# Substitutions in a minibinder against an Actinoplanes response regulatory domain

A helical aspartate, set between a proline and an isoleucine, marked the site studied here, where acidic and hydrophobic side chains lay close together. The target was a response regulatory domain-containing protein from Actinoplanes, and the binder was a helical miniprotein of 65 residues. All structures and outcomes were computed, so every statement about binding rests on a prediction and not on a measurement.

Target sequence: MHQPTILVVEDDPDILEVTELALKSRGFQTLGASAGADAVDICRTRQGQIDAIVADLSIPGDQSRFTDTVAAEYPNIKIVYATGIPRHIALSTGMVQANAPYLQKPVDADLLASVLRGQLLGTG

Starting binder sequence: SKEKIRAFFESLTREELEEKLRELREKMREAAKEGGGEVYRLLEIIKILKEVLREKREEERERNQ

Modelled complex:
Amino acid sequence: MHQPTILVVEDDPDILEVTELALKSRGFQTLGASAGADAVDICRTRQGQIDAIVADLSIPGDQSRFTDTVAAEYPNIKIVYATGIPRHIALSTGMVQANAPYLQKPVDADLLASVLRGQLLGTG
Amino acid sequence: SKEKIRAFFESLTREELEEKLRELREKMREAAKEGGGEVYRLLEIIKILKEVLREKREEERERNQ
Repeated sequence: MHQPTILVVEDDPDILEVTELALKSRGFQTLGASAGADAVDICRTRQGQIDAIVADLSIPGDQSRFTDTVAAEYPNIKIVYATGIPRHIALSTGMVQANAPYLQKPVDADLLASVLRGQLLGTG
Repeated sequence: SKEKIRAFFESLTREELEEKLRELREKMREAAKEGGGEVYRLLEIIKILKEVLREKREEERERNQ
């Protein structure tokens, strides 16, 4: 049985672990990255065989915004934002893909899983 | 409050903080599977502990010079 693979991008190792555990408990496979460059490298190594990314906007040193790179190279990978930055600020400063789901921290695990399942309609 | 939690951690030794961190992480992992707000409370407490722990490690290095 195919389980969707979610790349979780989070620089805090405890938040990363929590997010992966929560998603694994809810039927996802996960990969973790602590930096945007690592996330892009994982996407390239997997040849885009990642169903979705859960992205934090507050990753230090992400001046080129790794989600823009992923969207350009792998447009079929779904992007969900999970961040402490208020949505109106992220939109007004151009930090986010306009139509991507946006979840402000603290992110409920059941909500995150539900949003991901909605983005991946037709995968199973 | 955050100030009270921080003061408590500052009263502990580095070894006591490391043991407390292990305990909190175990609780965090269990809370992560269940969902709800407890995991976020634990994450905030862990963040404060890690800040104090880093400061204690720096103090020990300075004393050993």

The starting binder met the target with its second and third helices. From the second, Arg25 formed a salt bridge with target Asp14, Met28 lay against target Asp14 and Val18, and Ala32 touched Val18. Binder Arg29 paired with target Glu17 and rested on Leu21.

From the third helix, Val39 met target Val18, Leu43 covered target Asp14 and Ile15, and Lys50 formed salt bridges with target Asp12 and Asp14. Binder Tyr40 lay against the target loop at Pro106 and Val107, with a hydrogen bond to the Val107 backbone.

Each design was made from, and compared with, the best one so far, called the incumbent. Substituted positions always belong to the binder.

## 1. Positions 39 and 50

With leucine in place of Val39 and arginine in place of Lys50, the design ranked better than the start. Leucine kept the contact that valine had made with target Val18. Arginine preserved the salt bridges to target Asp12 and Asp14 and also lay against Pro13.

Leucine reaches farther than valine and is more at home in a helix, while arginine spreads its charge over a flat group that can both pair with carboxylates and rest on a ring. Either could have contributed, and both were carried forward.

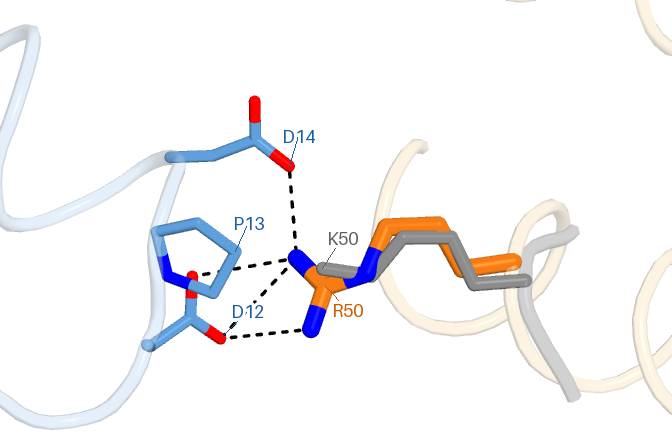
Arginine in place of Lys50 near target Asp12, Pro13 and Asp14, with the old side chain in gray, the new one in orange and target residues in blue. Throughout, dashed lines are the polar contacts of just the one model drawn; the discussion ignores those that don't recur across predictions.

## 2. Position 33

Proline in place of Lys33 was predicted to be advantageous. The lysine, in the second helix, had only grazed target Leu21, Ser25 and Arg26. With proline there, the binder backbone formed a hydrogen bond to Arg26, and neighboring Ala32 gained a contact with target Leu21.

Proline restricts the backbone and may have settled this stretch closer to the target. Removing a positive charge near Arg26 could also have helped. This design became the incumbent.

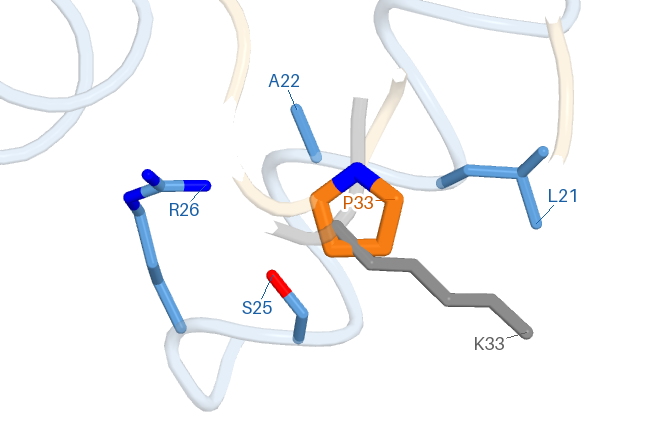
Proline in place of Lys33, shown with target Leu21, Ala22, Ser25 and Arg26.

## 3. Position 39

Predicted affinity decreased sharply with glycine in place of Leu39. The leucine had rested on target Val18, whereas the glycine design could not be placed on the target with confidence. Glycine offers no side chain to cover a hydrophobic surface and tends to loosen helices, so the loss may have involved both the interface and the binder's third helix. Leu39 was retained.

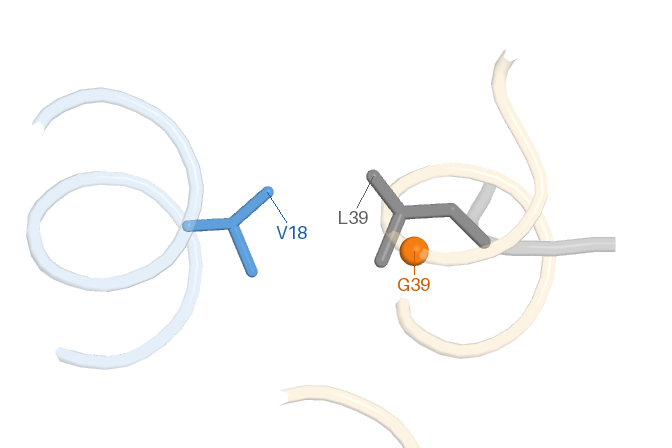
Glycine in place of Leu39, shown with target Val18.

## 4. Positions 29 and 46

A design carrying glutamate in place of Arg29 and alanine in place of Ile46 ranked far worse. In the incumbent, Arg29 had lain across target Glu17 and Leu21, forming a salt bridge with the former, and Ile46 had touched target Asp14. No reliable binding arrangement emerged for the new design.

Glutamate would bring like charges together at Glu17, and alanine would withdraw much of the cover beside Asp14. Their shares of the damage could not be separated, and neither was kept.

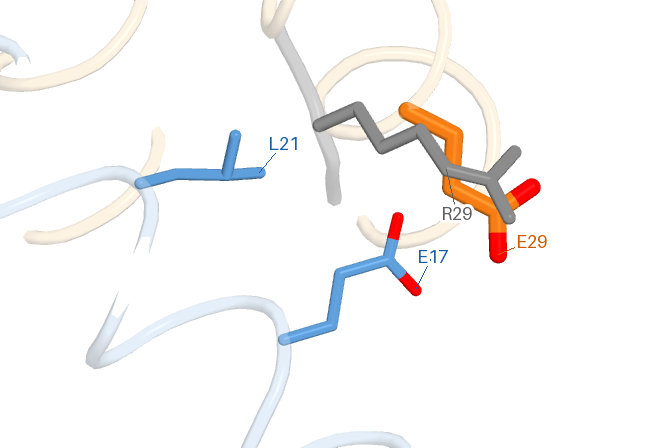
Glutamate in place of Arg29, shown with target Glu17 and Leu21.

## 5. Positions 39 and 43

Methionine in place of Leu39, together with phenylalanine in place of Leu43, was predicted to be severely damaging. Both leucines had contacted target Val18, and Leu43 had also reached Asp14 and Ile15. After the substitutions, the binder's position on the target was uncertain.

Both new residues are hydrophobic, which suggested that shape mattered here as well as polarity. A rigid ring may have crowded the interface, or the flexible methionine may have fitted less snugly. The incumbent stood.

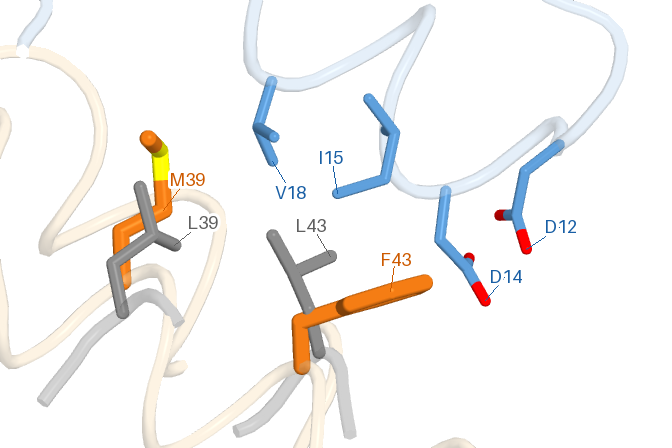
Phenylalanine in place of Leu43 and methionine in place of Leu39, shown with target Asp12, Asp14, Ile15 and Val18.

## 6. Positions 34 and 39

The combination of isoleucine in place of Glu34 and phenylalanine in place of Leu39 ranked far below the incumbent. Glu34 had made only marginal contact with target Arg26, while Leu39 had sat against Val18. The prediction gave no dependable placement for this design.

Phenylalanine may have been too bulky for a space that accepted valine and leucine. Isoleucine also removed a negative charge near Arg26, however, so the ring could not be blamed alone. Both substitutions were discarded.

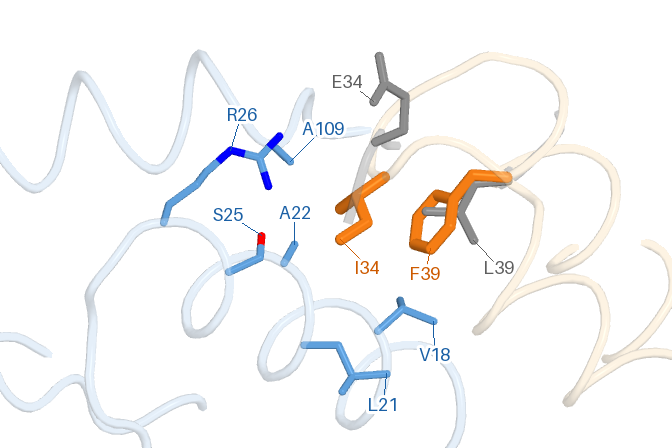
Isoleucine in place of Glu34 and phenylalanine in place of Leu39, laid onto the earlier design's pose, with target Val18, Leu21, Ala22, Ser25 and Arg26.

## 7. Positions 40 and 41

Predicted affinity increased with tryptophan in place of Tyr40 and lysine in place of Arg41. Tyrosine had lain against target Pro106 and hydrogen-bonded to the Val107 backbone. Tryptophan gave up that bond but spread across Ile15, Lys105 and Pro106, linking the target's helix with its adjacent loop.

Neither residue at position 41 made a lasting contact with the target. The broader ring was therefore the likelier source of the gain, although it was not tested alone. Both substitutions entered the incumbent.

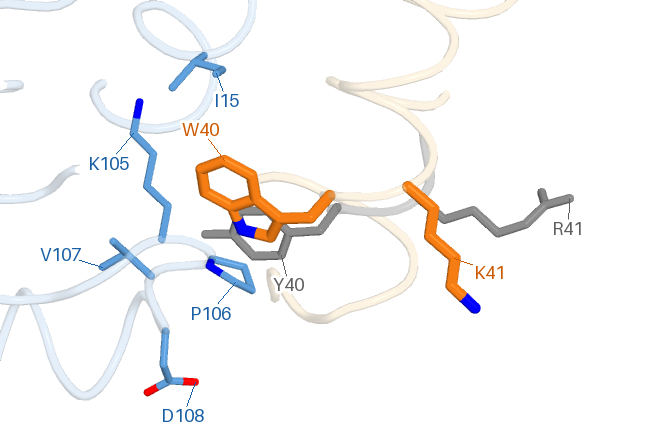
Tryptophan in place of Tyr40 and lysine in place of Arg41, shown with target Ile15, Lys105, Pro106 and Val107.

## 8. Positions 40 and 50

Tyrosine in place of Trp40 and lysine in place of Arg50, both returns to starting residues, were together predicted to be harmful. Tyrosine contacted target Pro106 and Val107 and hydrogen-bonded to the backbone of Val107 and Asp108, but it missed Ile15 and Lys105. Lysine maintained the salt bridges to target Asp12 and Asp14 without touching Pro13. Binder Leu43 also lost its contact with target Ile15, as did Ile46 with Asp14.

The new hydrogen bonds apparently did not compensate for the lost packing. Trp40 and Arg50 stayed.

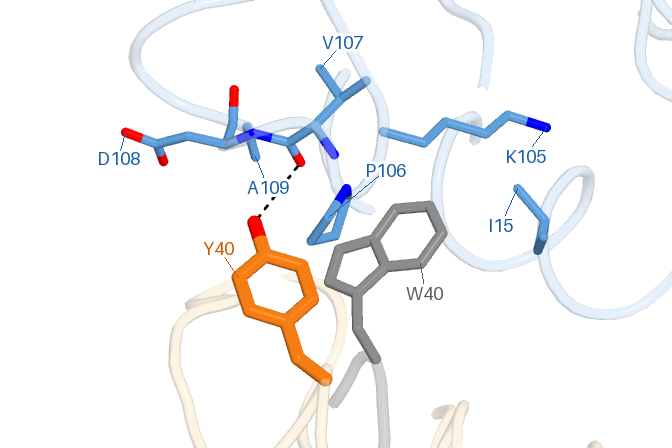
Tyrosine in place of Trp40, shown with target Ile15 and the stretch from Lys105 to Ala109.

## 9. Positions 27 and 61

The design with glutamate in place of Lys27 and glycine in place of Arg61 ranked worse. Neither position engaged the target consistently before or after, so the contacts did not explain the result. Glycine may have weakened the third helix, or the shift toward negative charge may have been unfavorable against an acidic site. The incumbent was unchanged.

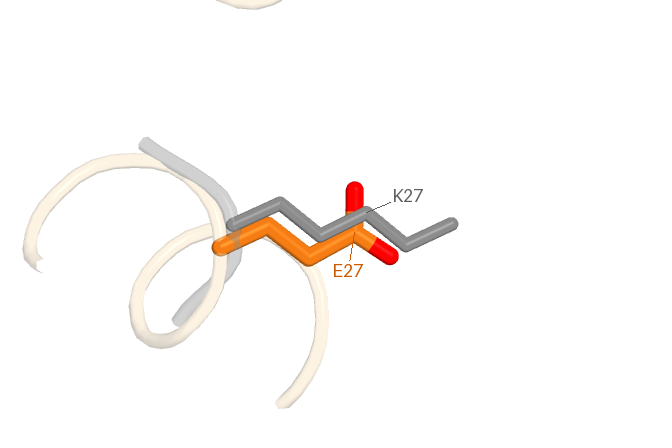
Glutamate in place of Lys27, with no target residue close enough to be drawn.

## 10. Positions 13 and 58

Serine in place of Thr13 and arginine in place of Glu58 were predicted to be tolerated, leaving the ranking about the same. Position 13 lay in a binder loop and position 58 in the third helix, and neither held a steady contact with the target in either design. Even a charge reversal thus brought no evident benefit in this pairing, and the substitutions were not adopted.

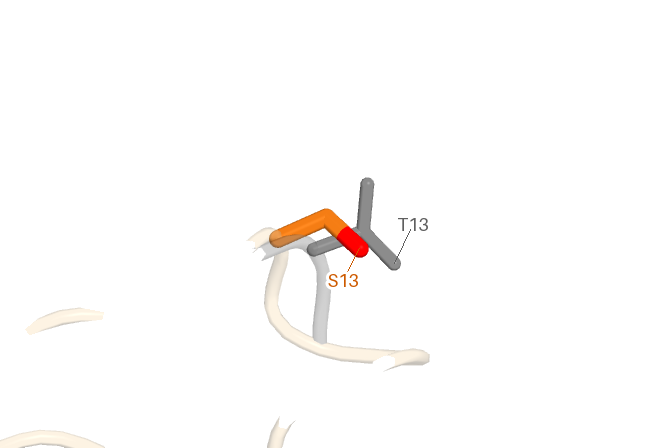
Serine in place of Thr13, with no target residue near enough to show.

## 11. Positions 3 and 37

With alanine in place of Glu3 and glutamate in place of Gly37, predicted affinity was essentially unchanged. These positions, in the first and third helices, had no persistent target contacts with either set of residues. Both new side chains suit helices and the net charge was conserved, which was consistent with the neutral result. The incumbent remained.

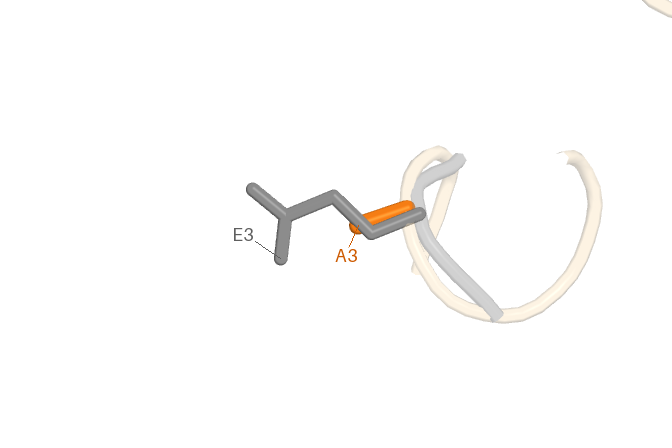
Alanine in place of Glu3, with no target residue within drawing range.

## 12. Position 32

Phenylalanine in place of Ala32 was predicted to be highly damaging. Alanine had fitted against target Val18 and Leu21, whereas the ring met Leu21 and Ala22. Binder Arg25 gained packing against target Asp14, but other contacts disappeared: Arg29 left target Leu21, Pro33 lost its backbone hydrogen bond to Arg26, and Leu39 came away from Val18.

This pattern suggested that the ring acted as a wedge where the helices needed to approach closely. Ala32 was kept.

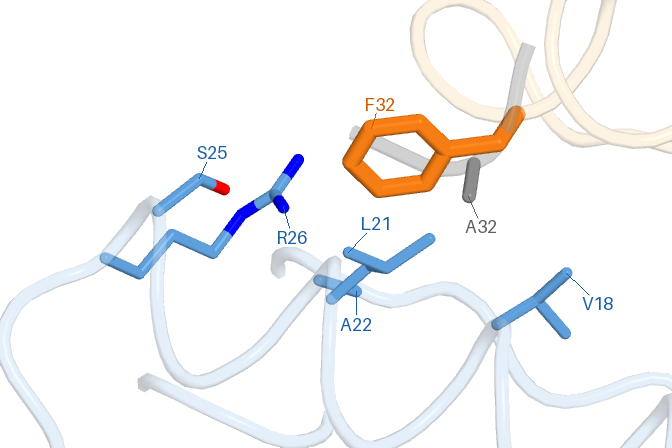
Phenylalanine in place of Ala32, shown with target Val18, Leu21, Ala22, Ser25 and Arg26.

## 13. Positions 40 and 61

Glutamine in place of Trp40, combined with glycine in place of Arg61, decreased predicted affinity. Where tryptophan had covered target Ile15, Lys105 and Pro106, the smaller, polar glutamine merely brushed Pro106. Position 61 again had no stable contact.

Lost aromatic packing was a plausible cause, but Gly61 had also appeared in design 9, which likewise ranked worse, and it may have contributed to both results. Neither substitution was carried forward.

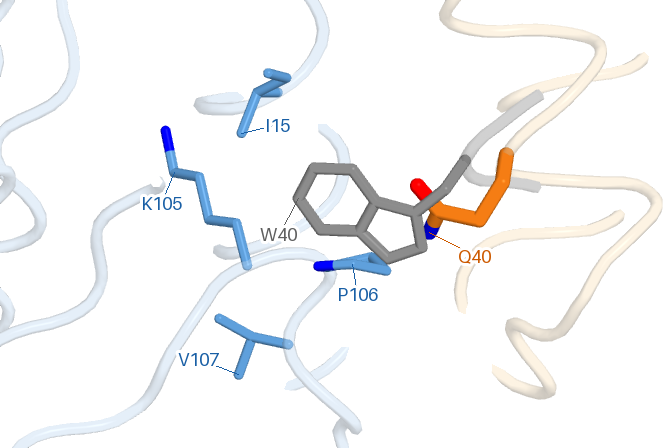
Glutamine in place of Trp40, shown with target Ile15, Lys105, Pro106 and Val107.

## 14. Position 63

Proline in place of Arg63 was predicted to be harmless, with no clear change in rank. Neither side chain engaged the target steadily. Proline usually disrupts a helix, but so near the binder's C terminus there was probably little structure left to disturb. The incumbent was retained.

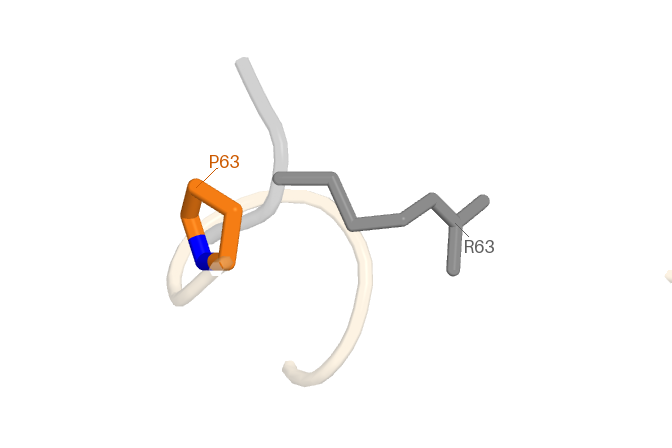
Proline in place of Arg63, with no target residue close enough to appear.

## 15. Positions 28 and 33

A design with arginine in place of Met28 and tyrosine in place of Pro33 ranked much worse. Met28 had lain against target Asp14 and Val18, and the Pro33 backbone had hydrogen-bonded to target Arg26. The new design yielded no trustworthy model of the complex.

Although arginine might have paired with Asp14, it would also have placed a charge beside hydrophobic Val18. Tyrosine added bulk and removed proline's backbone constraint. Either could have been responsible, and both were dropped.

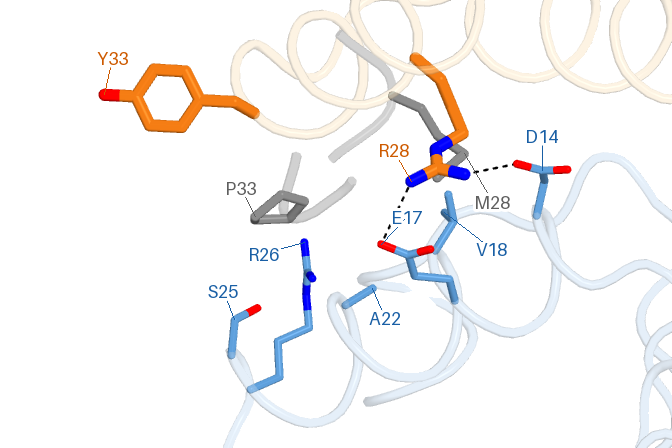
Arginine in place of Met28 and tyrosine in place of Pro33, shown with target Asp14, Glu17, Val18, Ala22, Ser25 and Arg26.

## 16. Positions 34 and 46

Aspartate in place of Glu34 and methionine in place of Ile46 produced a large decrease in predicted affinity. Aspartate, like glutamate, only skimmed target Arg26, and methionine lay against target Asp14 as isoleucine had. The contacts therefore offered no explanation. Substitutions that looked conservative were costly as a pair, and the incumbent stood.

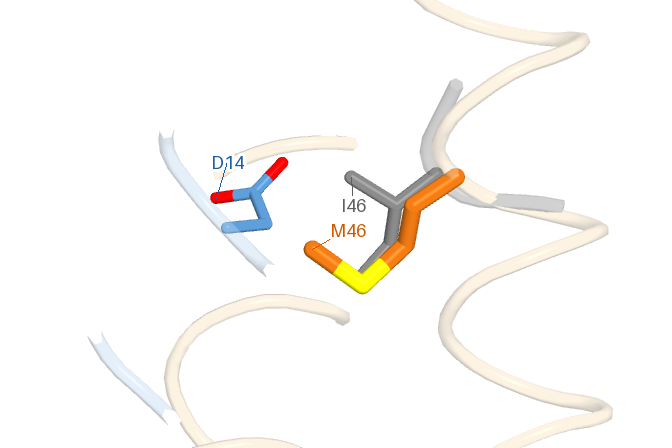
Methionine in place of Ile46, shown with target Asp14.

## The final design

Design 7 was the best overall. It ranked far better than the start, and its interface was predicted with confidence. It differed from the starting binder by Pro33, Leu39, Trp40, Lys41 and Arg50.

Final binder sequence: SKEKIRAFFESLTREELEEKLRELREKMREAAPEGGGELWKLLEIIKILREVLREKREEERERNQ

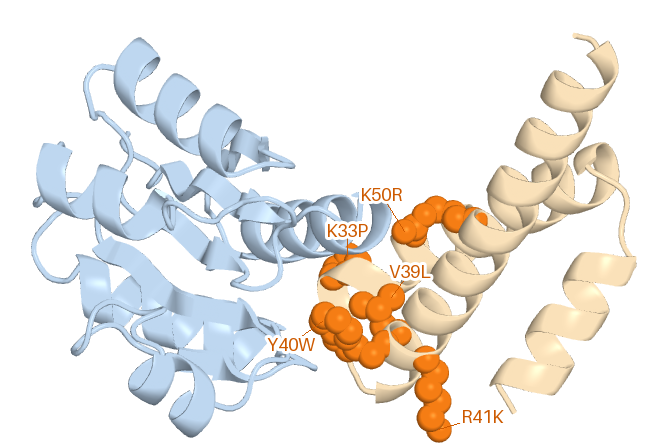
The final complex, with the target in pale blue, the binder in pale orange and the side chains that differ from the start as orange spheres.

## What the predictions favored

The predictions favored a closely fitted hydrophobic center around target Val18, supplied by binder Met28, Ala32, Leu39 and Leu43. The clearest evidence came from single substitutions, which supported a small side chain at position 32 and a medium aliphatic one at 39. At the edges, proline at 33 was preferred to lysine beside target Arg26, and the broad ring of Trp40 suited the surface formed by target Ile15, Lys105 and Pro106.

The target's acidic residues were met by positive side chains: binder Arg25 at Asp14, Arg29 at Glu17, and Arg50 at Asp12 and Asp14. Arg25 was never varied, and the support for Arg29, Arg50 and Trp40 came from paired substitutions, as did that for keeping Met28, Glu34, Leu43 and Ile46.

The predictions argued most directly against a bulky ring at binder position 32 and glycine at 39. Less certainly, they disfavored aromatic rings at 39 or 43, a charge at 28, an acid at 29, a smaller polar residue at 40 and glycine at 61. Above all, they favored side chains sized to let both binder helices sit close to target Val18, with positive charges placed toward the neighboring acids.